Client: The target is a lipocalin-like domain-containing protein from Hanstruepera: MKVLLSLFFTFVVISAYSQNIAIEGTYEFKLATSNAVIEDILILNADGTFTFHEYDKHEGGVPPERNTFGKGKWKLENQIVTFLVSESDIVEKYTLDFNNSKARFIVKSPRDKSDKVVPTSLKFFKSDVFWIVKRNFIKK

The starting nanobody is: QVQLVESGGGLVQPRGSLRLSCAASGFTFSNSLMSWYRQAPGKEREMVSTITRWGKPINYSDSVKGRFTISRDNAKNTVYLHMNSLKPEDTAVYYCNANSLRYEPWGQGTQVTVSS

Predicted starting complex, target first:
């Protein structure tokens, strides 16, 4: 009886952990034109934290090269990731305030048995950091 | 449309004081980190100071630390730079910016000239 209850509890925990692993990871957005380079790295950690780094090089920019850093927490509800930034997250180089930014988690359905390629991604659709909106971050 | 309007610059004697203001519109000011920058003739624009949405100052440049104080009034959508003990080296056009890690858009700036 106790062993069976322990195994059942273990299966529930594994399922919840597997869901977090499915979204957790490194996501990239890259843009390169003749006069600009943007390279964004967004990392979602299993512990519910995130980090963000944008490298930005722009011909005629002031400054011409810029590195932008952010961190905080993330949560997933109904395929929407909400980013949360508290006062303690704004420290040293981490000055990007991503609070209440939202991205849609895009993934191929496990029930879709077709050969259709649906890359796993996070597509921003809401932010007070207005330049991030519409960017689609592809999971590595 | 984002607009940033700097004011309060002028000609001032060494060791004098000025208060700069930046009126902001076209975005949610109270949710935004705000920064002051300056650009002297022939130099790159440099960060002066930053303030969080909670009103906590961070990242004063070494050249202004102890002399300048950043503040904000969210009810007026305004960020301030209180400059004391001014030096000729502080002569520059001063700019504010929201989301301080992007260079667009910029306002016209406000000229601060400290006589030598």
């Amino acid at each position: 009886m106790k062993v069976l209850l322990s195994l059942f509890f273990t299966f529930v925990v594994i399922s919840a952990y597997s869901q977090n692993i499915a979204i957790e990871g490194t996501y990239e957005f890259k843009l390169a034109t003749s006069n600009a380079v943007i390279e964004d790295i967004l990392i979602l950690n299993a512990d519910g934290t995130f980090t963000f780094h944008e490298y930005d090089k722009h011909e005629g920019g002031v400054p011409p090269e810029r590195n932008t850093f952010g961190k905080g927490k993330w949560k997933l509800e109904n395929q929407i990731v909400t980013f949360l930034v508290s006062e303690s997250d704004i420290v040293e180089k981490y000055t990007l305030d991503f609070n209440n930014s939202k991205a849609r988690f895009i993934v191929k359905s496990p029930r879709d048995k077709s050969d259709k390629v649906v890359p796993t991604s996070l597509k921003f659709f809401k932010s007070d950091v207005f330049w991030i909106v519409k960017r689609n971050f592809i999971k590595k | 449309q984002v607009q940033l309007v700097e004011s309060g610059g002028g000609l001032v004697q060494p060791r004098g004081s000025l208060r700069l203001s930046c009126a902001a519109s076209g975005f949610t000011f109270s949710n935004s980190l705000m920064s002051w920058y300056r650009q002297a003739p022939g130099k790159e624009r440099e960060m002066v100071s930053t303030i969080t949405r909670w009103g906590k100052p961070i990242n004063y440049s070494d050249s202004v630390k102890g002399r300048f104080t950043i503040s904000r009034d969210n009810a007026k959508n305004t960020v301030y730079l209180h400059m004391n003990s001014l030096k000729p080296e502080d002569t520059a056009v001063y700019y504010c910016n929201a989301n301080s890690l992007r260079y667009e858009p910029w306002g016209q700036g406000t000229q601060v000239t400290v006589s030598s």

Consultant: All structures and outcomes here are computed predictions, not laboratory measurements.

Client: In CDR2, binder R53 forms a salt bridge with target D97, hydrogen-bonds to the target's V85 backbone and rests against target N99. Is R53W a favourable change for binding?

Consultant: No, it is predicted to be strongly unfavourable, so the starting design remains the incumbent, the best so far. No reliable binding pose emerges, probably because bulky, neutral tryptophan cannot replace arginine's charge pairing.

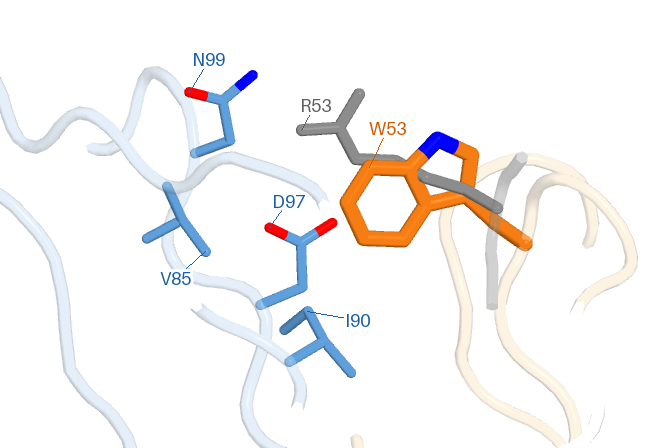
R53W beside target V85, I90, D97 and N99, with the old side chain gray, the new one orange and target residues blue. Dashes in these pictures mark polar contacts in a single prediction; the text counts only contacts that most of the models share.

Client: Binder S100 and P105, in CDR3, make no stable target contacts. Any binding benefit from S100N/P105L?

Consultant: None. It is a large predicted liability and is dropped. The variant cannot be placed with confidence. The old contacts don't explain this, though losing proline might alter the loop's shape.

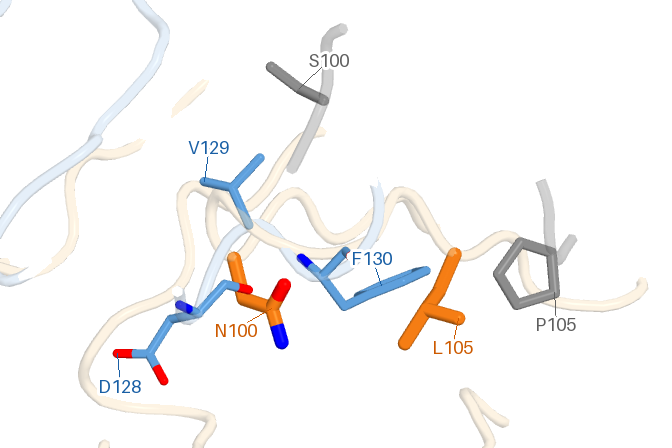
S100N/P105L laid onto the earlier design's pose, with target D128, V129 and F130.

Client: In CDR2, binder N59 grazes target E92 and T95. In CDR3, binder R102 salt-bridges target E54 and D56, contacts target R66 and W131, and lies near the target's positive R135. Is the effect of N59K/R102E on affinity positive, negative or null?

Consultant: Strongly negative in the prediction, so the incumbent stays. No credible complex forms. Glutamate facing two target acids plausibly causes repulsion, although N59K may contribute.

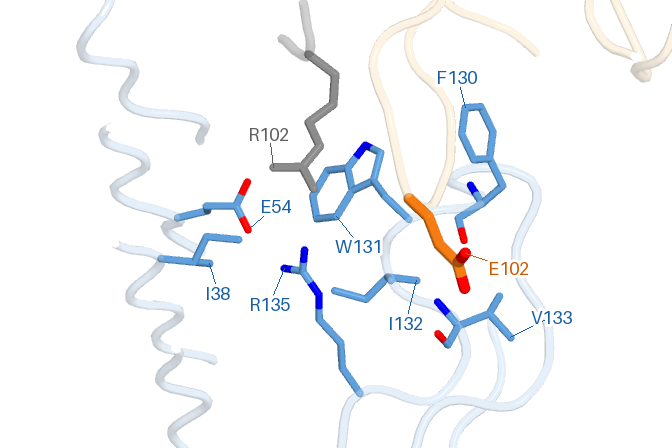
R102E with target I38, E54, F130, W131 and R135.

Client: Binder L33, in CDR1, leans on target T95. Is L33P favourable?

Consultant: It is predicted to be about neutral and isn't kept. Proline touches target D97 instead, while binder I58 and N59 settle against target I90 and E92, perhaps offsetting the lost contact.

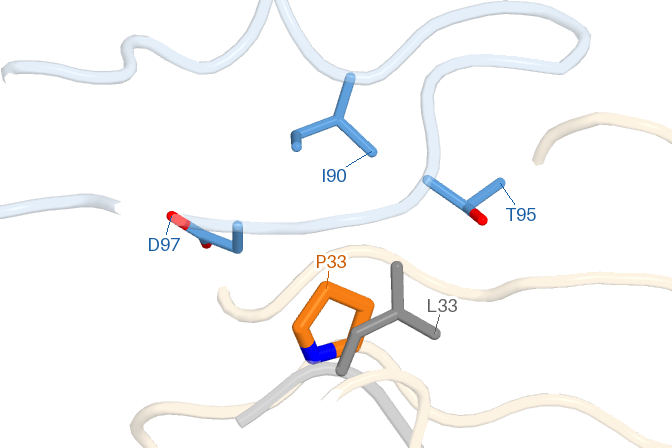
L33P with target I90, T95 and D97.

Client: R53T/L101W replaces the arginine paired with target D97 and a CDR3 leucine that brushes target R66. Any benefit?

Consultant: None. Predicted binding is far worse, and both mutations are discarded. There is no dependable pose. Losing the salt bridge is a likely cause, but the added tryptophan could also crowd the interface.

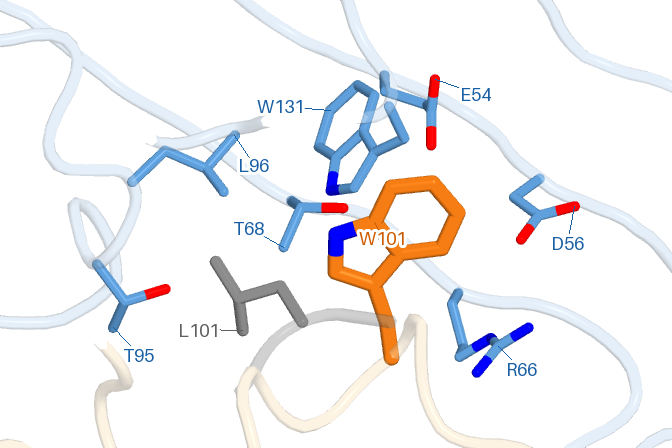
L101W with target E54, D56, R66, T68, T95, L96 and W131.

Client: The binder's own N99, in CDR3, only skims target W131, while binder R102 pairs with target E54 and D56. Is N99E/R102Q positive, negative or null for affinity?

Consultant: Positive in the prediction, making this variant the incumbent. Binder E99 hydrogen-bonds to target T95 and the target's L96 backbone, and its own backbone bonds to target W131. Binder Q102 gives up the salt bridges but hydrogen-bonds to target E54 and stays against W131. The new bonds may help, as may removing a positive charge near target R135; neither mutation can take sole credit.

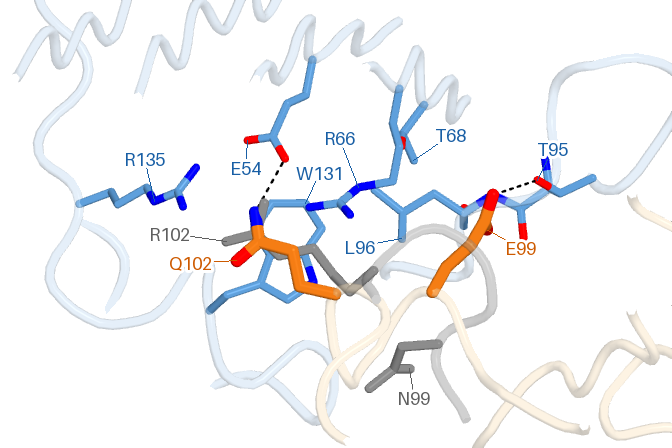
N99E/R102Q with target E54, R66, T68, T95, L96, W131 and R135.

Client: Binder I58, in CDR2, lightly touches target I90 and T95, and binder S100 now rests on target V129. Is I58N/S100E favourable?

Consultant: No, it is computed to be very unfavourable, and the incumbent stands. The binder finds no convincing pose. Another acid near target D97 and D128 may be repelled, and asparagine may suit the hydrophobic target I90 poorly.

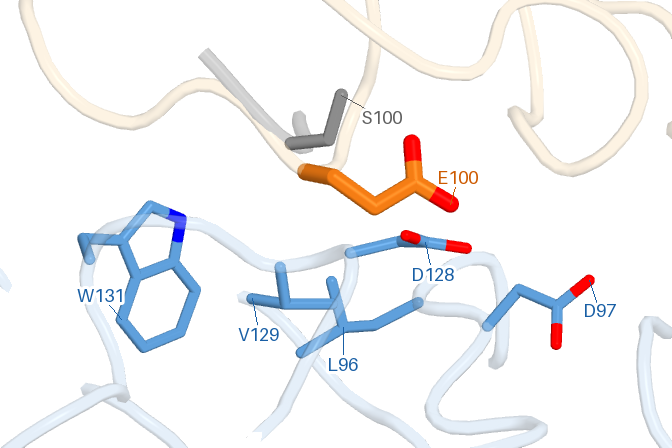
S100E with target L96, D97, D128, V129 and W131.

Client: Binder N31, in CDR1, hydrogen-bonds to target D128, and binder R53 still holds target D97 and V85. Any benefit from N31T/R53S?

Consultant: None. It is a severe predicted liability and is set aside. No pose is trustworthy. Serine probably cannot reach arginine's partners, which fits the other replacements of binder R53, but the cost of N31T alone is unknown.

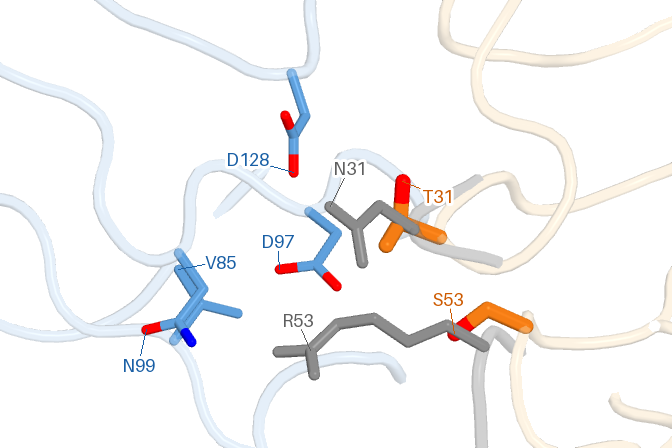
N31T/R53S with target V85, D97, N99 and D128.

Client: Binder T52, in CDR2, sits against target I90. Is the effect of T52S positive, negative or null?

Consultant: Negative for predicted affinity, so threonine stays. Serine hardly reaches target I90, although binder I58 now packs there. Threonine's extra methyl group seems to supply useful hydrophobic contact.

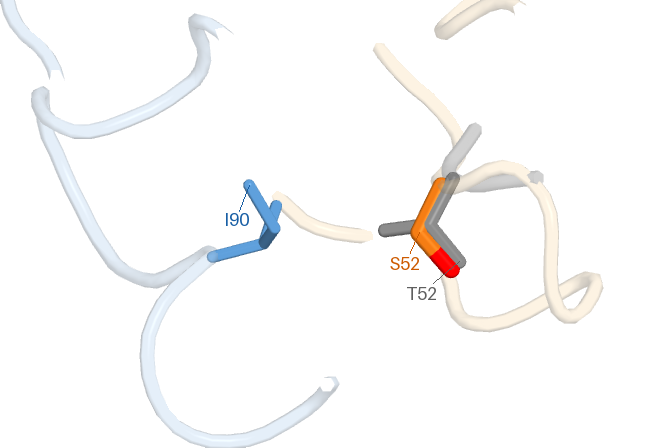
T52S with target I90.

Client: Binder E104, in CDR3, has no consistent target partner. Is E104L favourable?

Consultant: No, it is predicted to be unfavourable on this incumbent and isn't adopted. Leucine finds no partner either. Binder Q102 gains a hydrogen bond to target D56, and binder Y103 meets target D56 and H58, but binder E99 loses its bond to the target's L96 backbone. That loss, or an exposed hydrophobic side chain, may outweigh the gains.

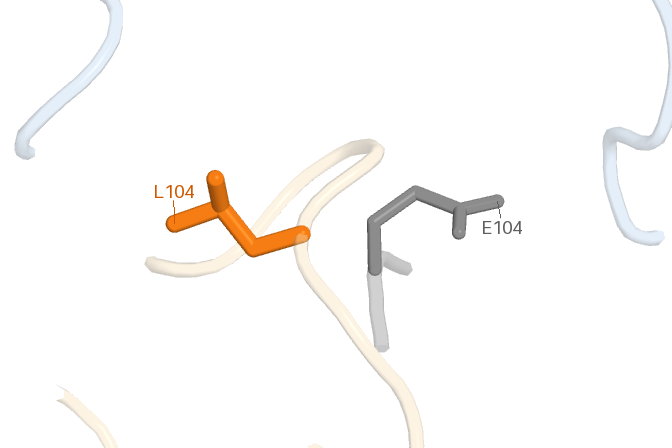
E104L, with no target residue close enough to draw.

Client: Binder L33 still lies against target T95. Any binding benefit from L33T?

Consultant: Yes, a predicted benefit, and it joins N99E/R102Q in the incumbent. Threonine hydrogen-bonds to the target's T95 backbone. Binder N59 and E99 gain contact with target E92 and T68, and the binder's Q102 backbone bonds to target R66. A small side chain with a hydroxyl likely suits this polar spot, offering a bond that leucine and proline side chains cannot.

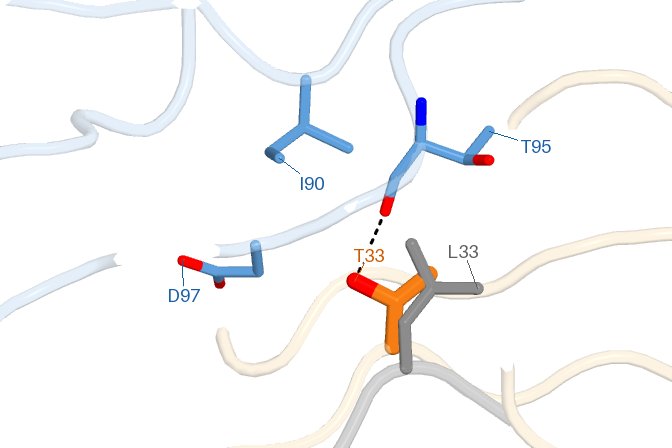
L33T with target I90, T95 and D97.

Client: Binder E99 engages target T68, T95, L96 and W131. Binder S100 touches target V129 and shares a backbone hydrogen bond with target F130. Is E99D/S100H positive, negative or null?

Consultant: Essentially null for modelled affinity, so the incumbent is unchanged. Aspartate keeps glutamate's contacts. Histidine bonds to the backbones of target D97 and D128, and its own backbone bonds to target W131 instead of F130. Binder T33 also packs against target T95. Extra contacts need not bring a gain, perhaps because polar groups must shed water to make them.

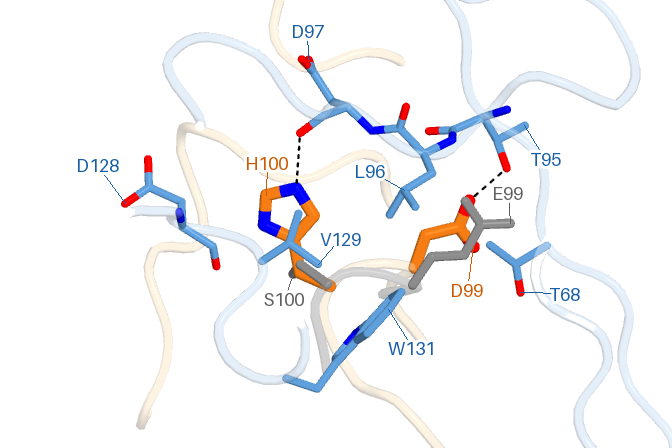
E99D/S100H with target T68, T95, L96, D97, D128, V129 and W131.

Client: Binder I58 now nestles against target I90. Is I58E favourable?

Consultant: No, it is predicted to be highly unfavourable, and isoleucine stays. Glutamate scarcely meets target I90. Binder Y103 gains contact with target H58, but binder E99 loses its T68 contact and L96 hydrogen bond on the target, and binder S100 loses its bond to target F130. A charge at this hydrophobic contact probably unsettles the wider interface.

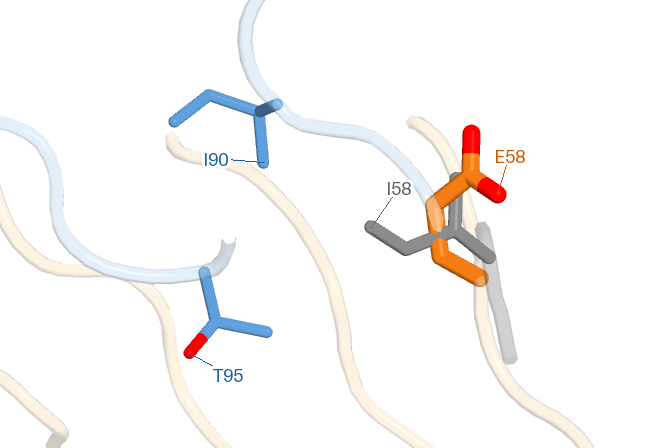
I58E with target I90 and T95.

Client: Binder L101 now rests on target F130. Any benefit from L101T?

Consultant: No real benefit or harm is predicted, so leucine is retained. Threonine touches the same ring, suggesting that a smaller side chain offers enough surface here.

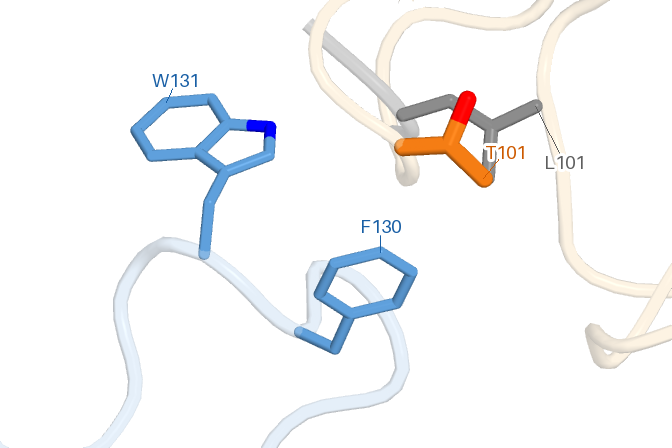
L101T with target F130 and W131.

Client: In the current incumbent, binder E104 just brushes target H58 and R66. Is E104L positive, negative or null here?

Consultant: Positive for predicted affinity, and it is carried forward. Leucine now packs against target F130. Binder Q102 gains packing with target R66 and a hydrogen bond to target T68. Binder Y103 leaves target R66 and bonds to target E54, while binder T33 loses its bond to the target's T95 backbone. Only L33T separates this variant from the earlier E104L one, so it may shift the binder enough for leucine to reach a hydrophobic partner.

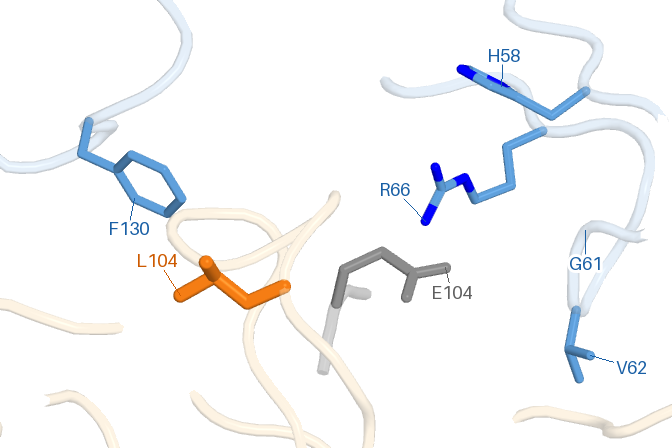
E104L with target H58, G61, V62, R66 and F130.

Client: Binder Y103, in CDR3, contacts target I38, D56, H58 and W131 and hydrogen-bonds to target E54. Is Y103G favourable?

Consultant: No, predicted binding is far worse, and tyrosine stays. Glycine merely grazes target R66. Binder T33 regains its bond to target T95, but binder L104 loses target F130, and binder E99 loses its packing with target T68 and bond to target L96. The ring probably both fills this site and braces the loop.

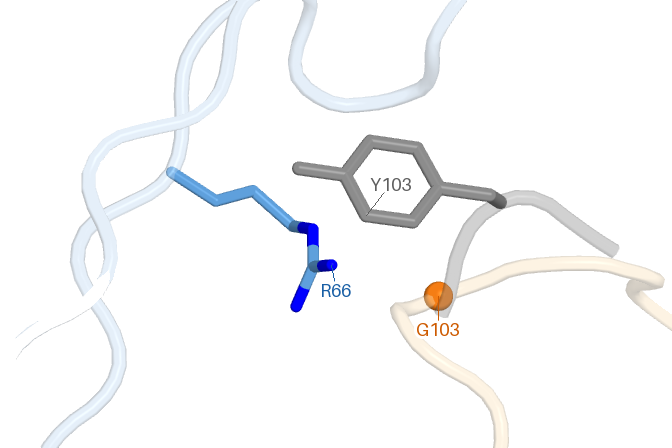
Y103G with target R66, the old binder laid onto the new pose.

Client: Which design comes out best overall?

Consultant: The variant carrying L33T/N99E/R102Q/E104L, which has a confidently modelled interface and is predicted to bind far better than the start: QVQLVESGGGLVQPRGSLRLSCAASGFTFSNSTMSWYRQAPGKEREMVSTITRWGKPINYSDSVKGRFTISRDNAKNTVYLHMNSLKPEDTAVYYCNAESLQYLPWGQGTQVTVSS

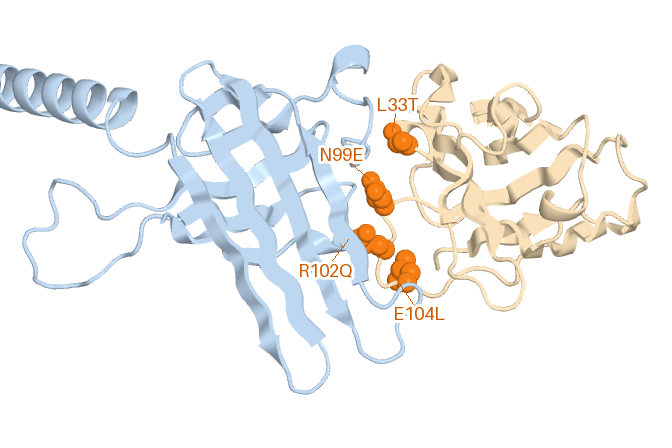
The whole final complex, with the target pale blue, the binder pale orange and side chains that differ from the start as orange spheres.

Client: What does this target want from a binder?

Consultant: In CDR2, the predictions favour arginine at 53 against target D97, with threonine at 52 and isoleucine at 58 covering target I90. In CDR1, they favour a small hydrogen-bonding residue at 33, where threonine finally bonds to target D97, while binder N31 bonds to target D128.

In CDR3, they favour an acid at 99 bonding to target T95 and L96, together with neutral glutamine at 102 beside target E54. Position 103 calls for tyrosine's bulk, and leucine at 104 is favoured when it can reach target F130, as it does alongside binder T33. Position 101 accepts leucine or threonine.

The predictions argue against replacing binder R53, trimming binder T52 or Y103, or putting an acid against target I90. Acids at binder 100 and 102 also look risky beside the target's own acids, though that evidence comes only from paired mutations.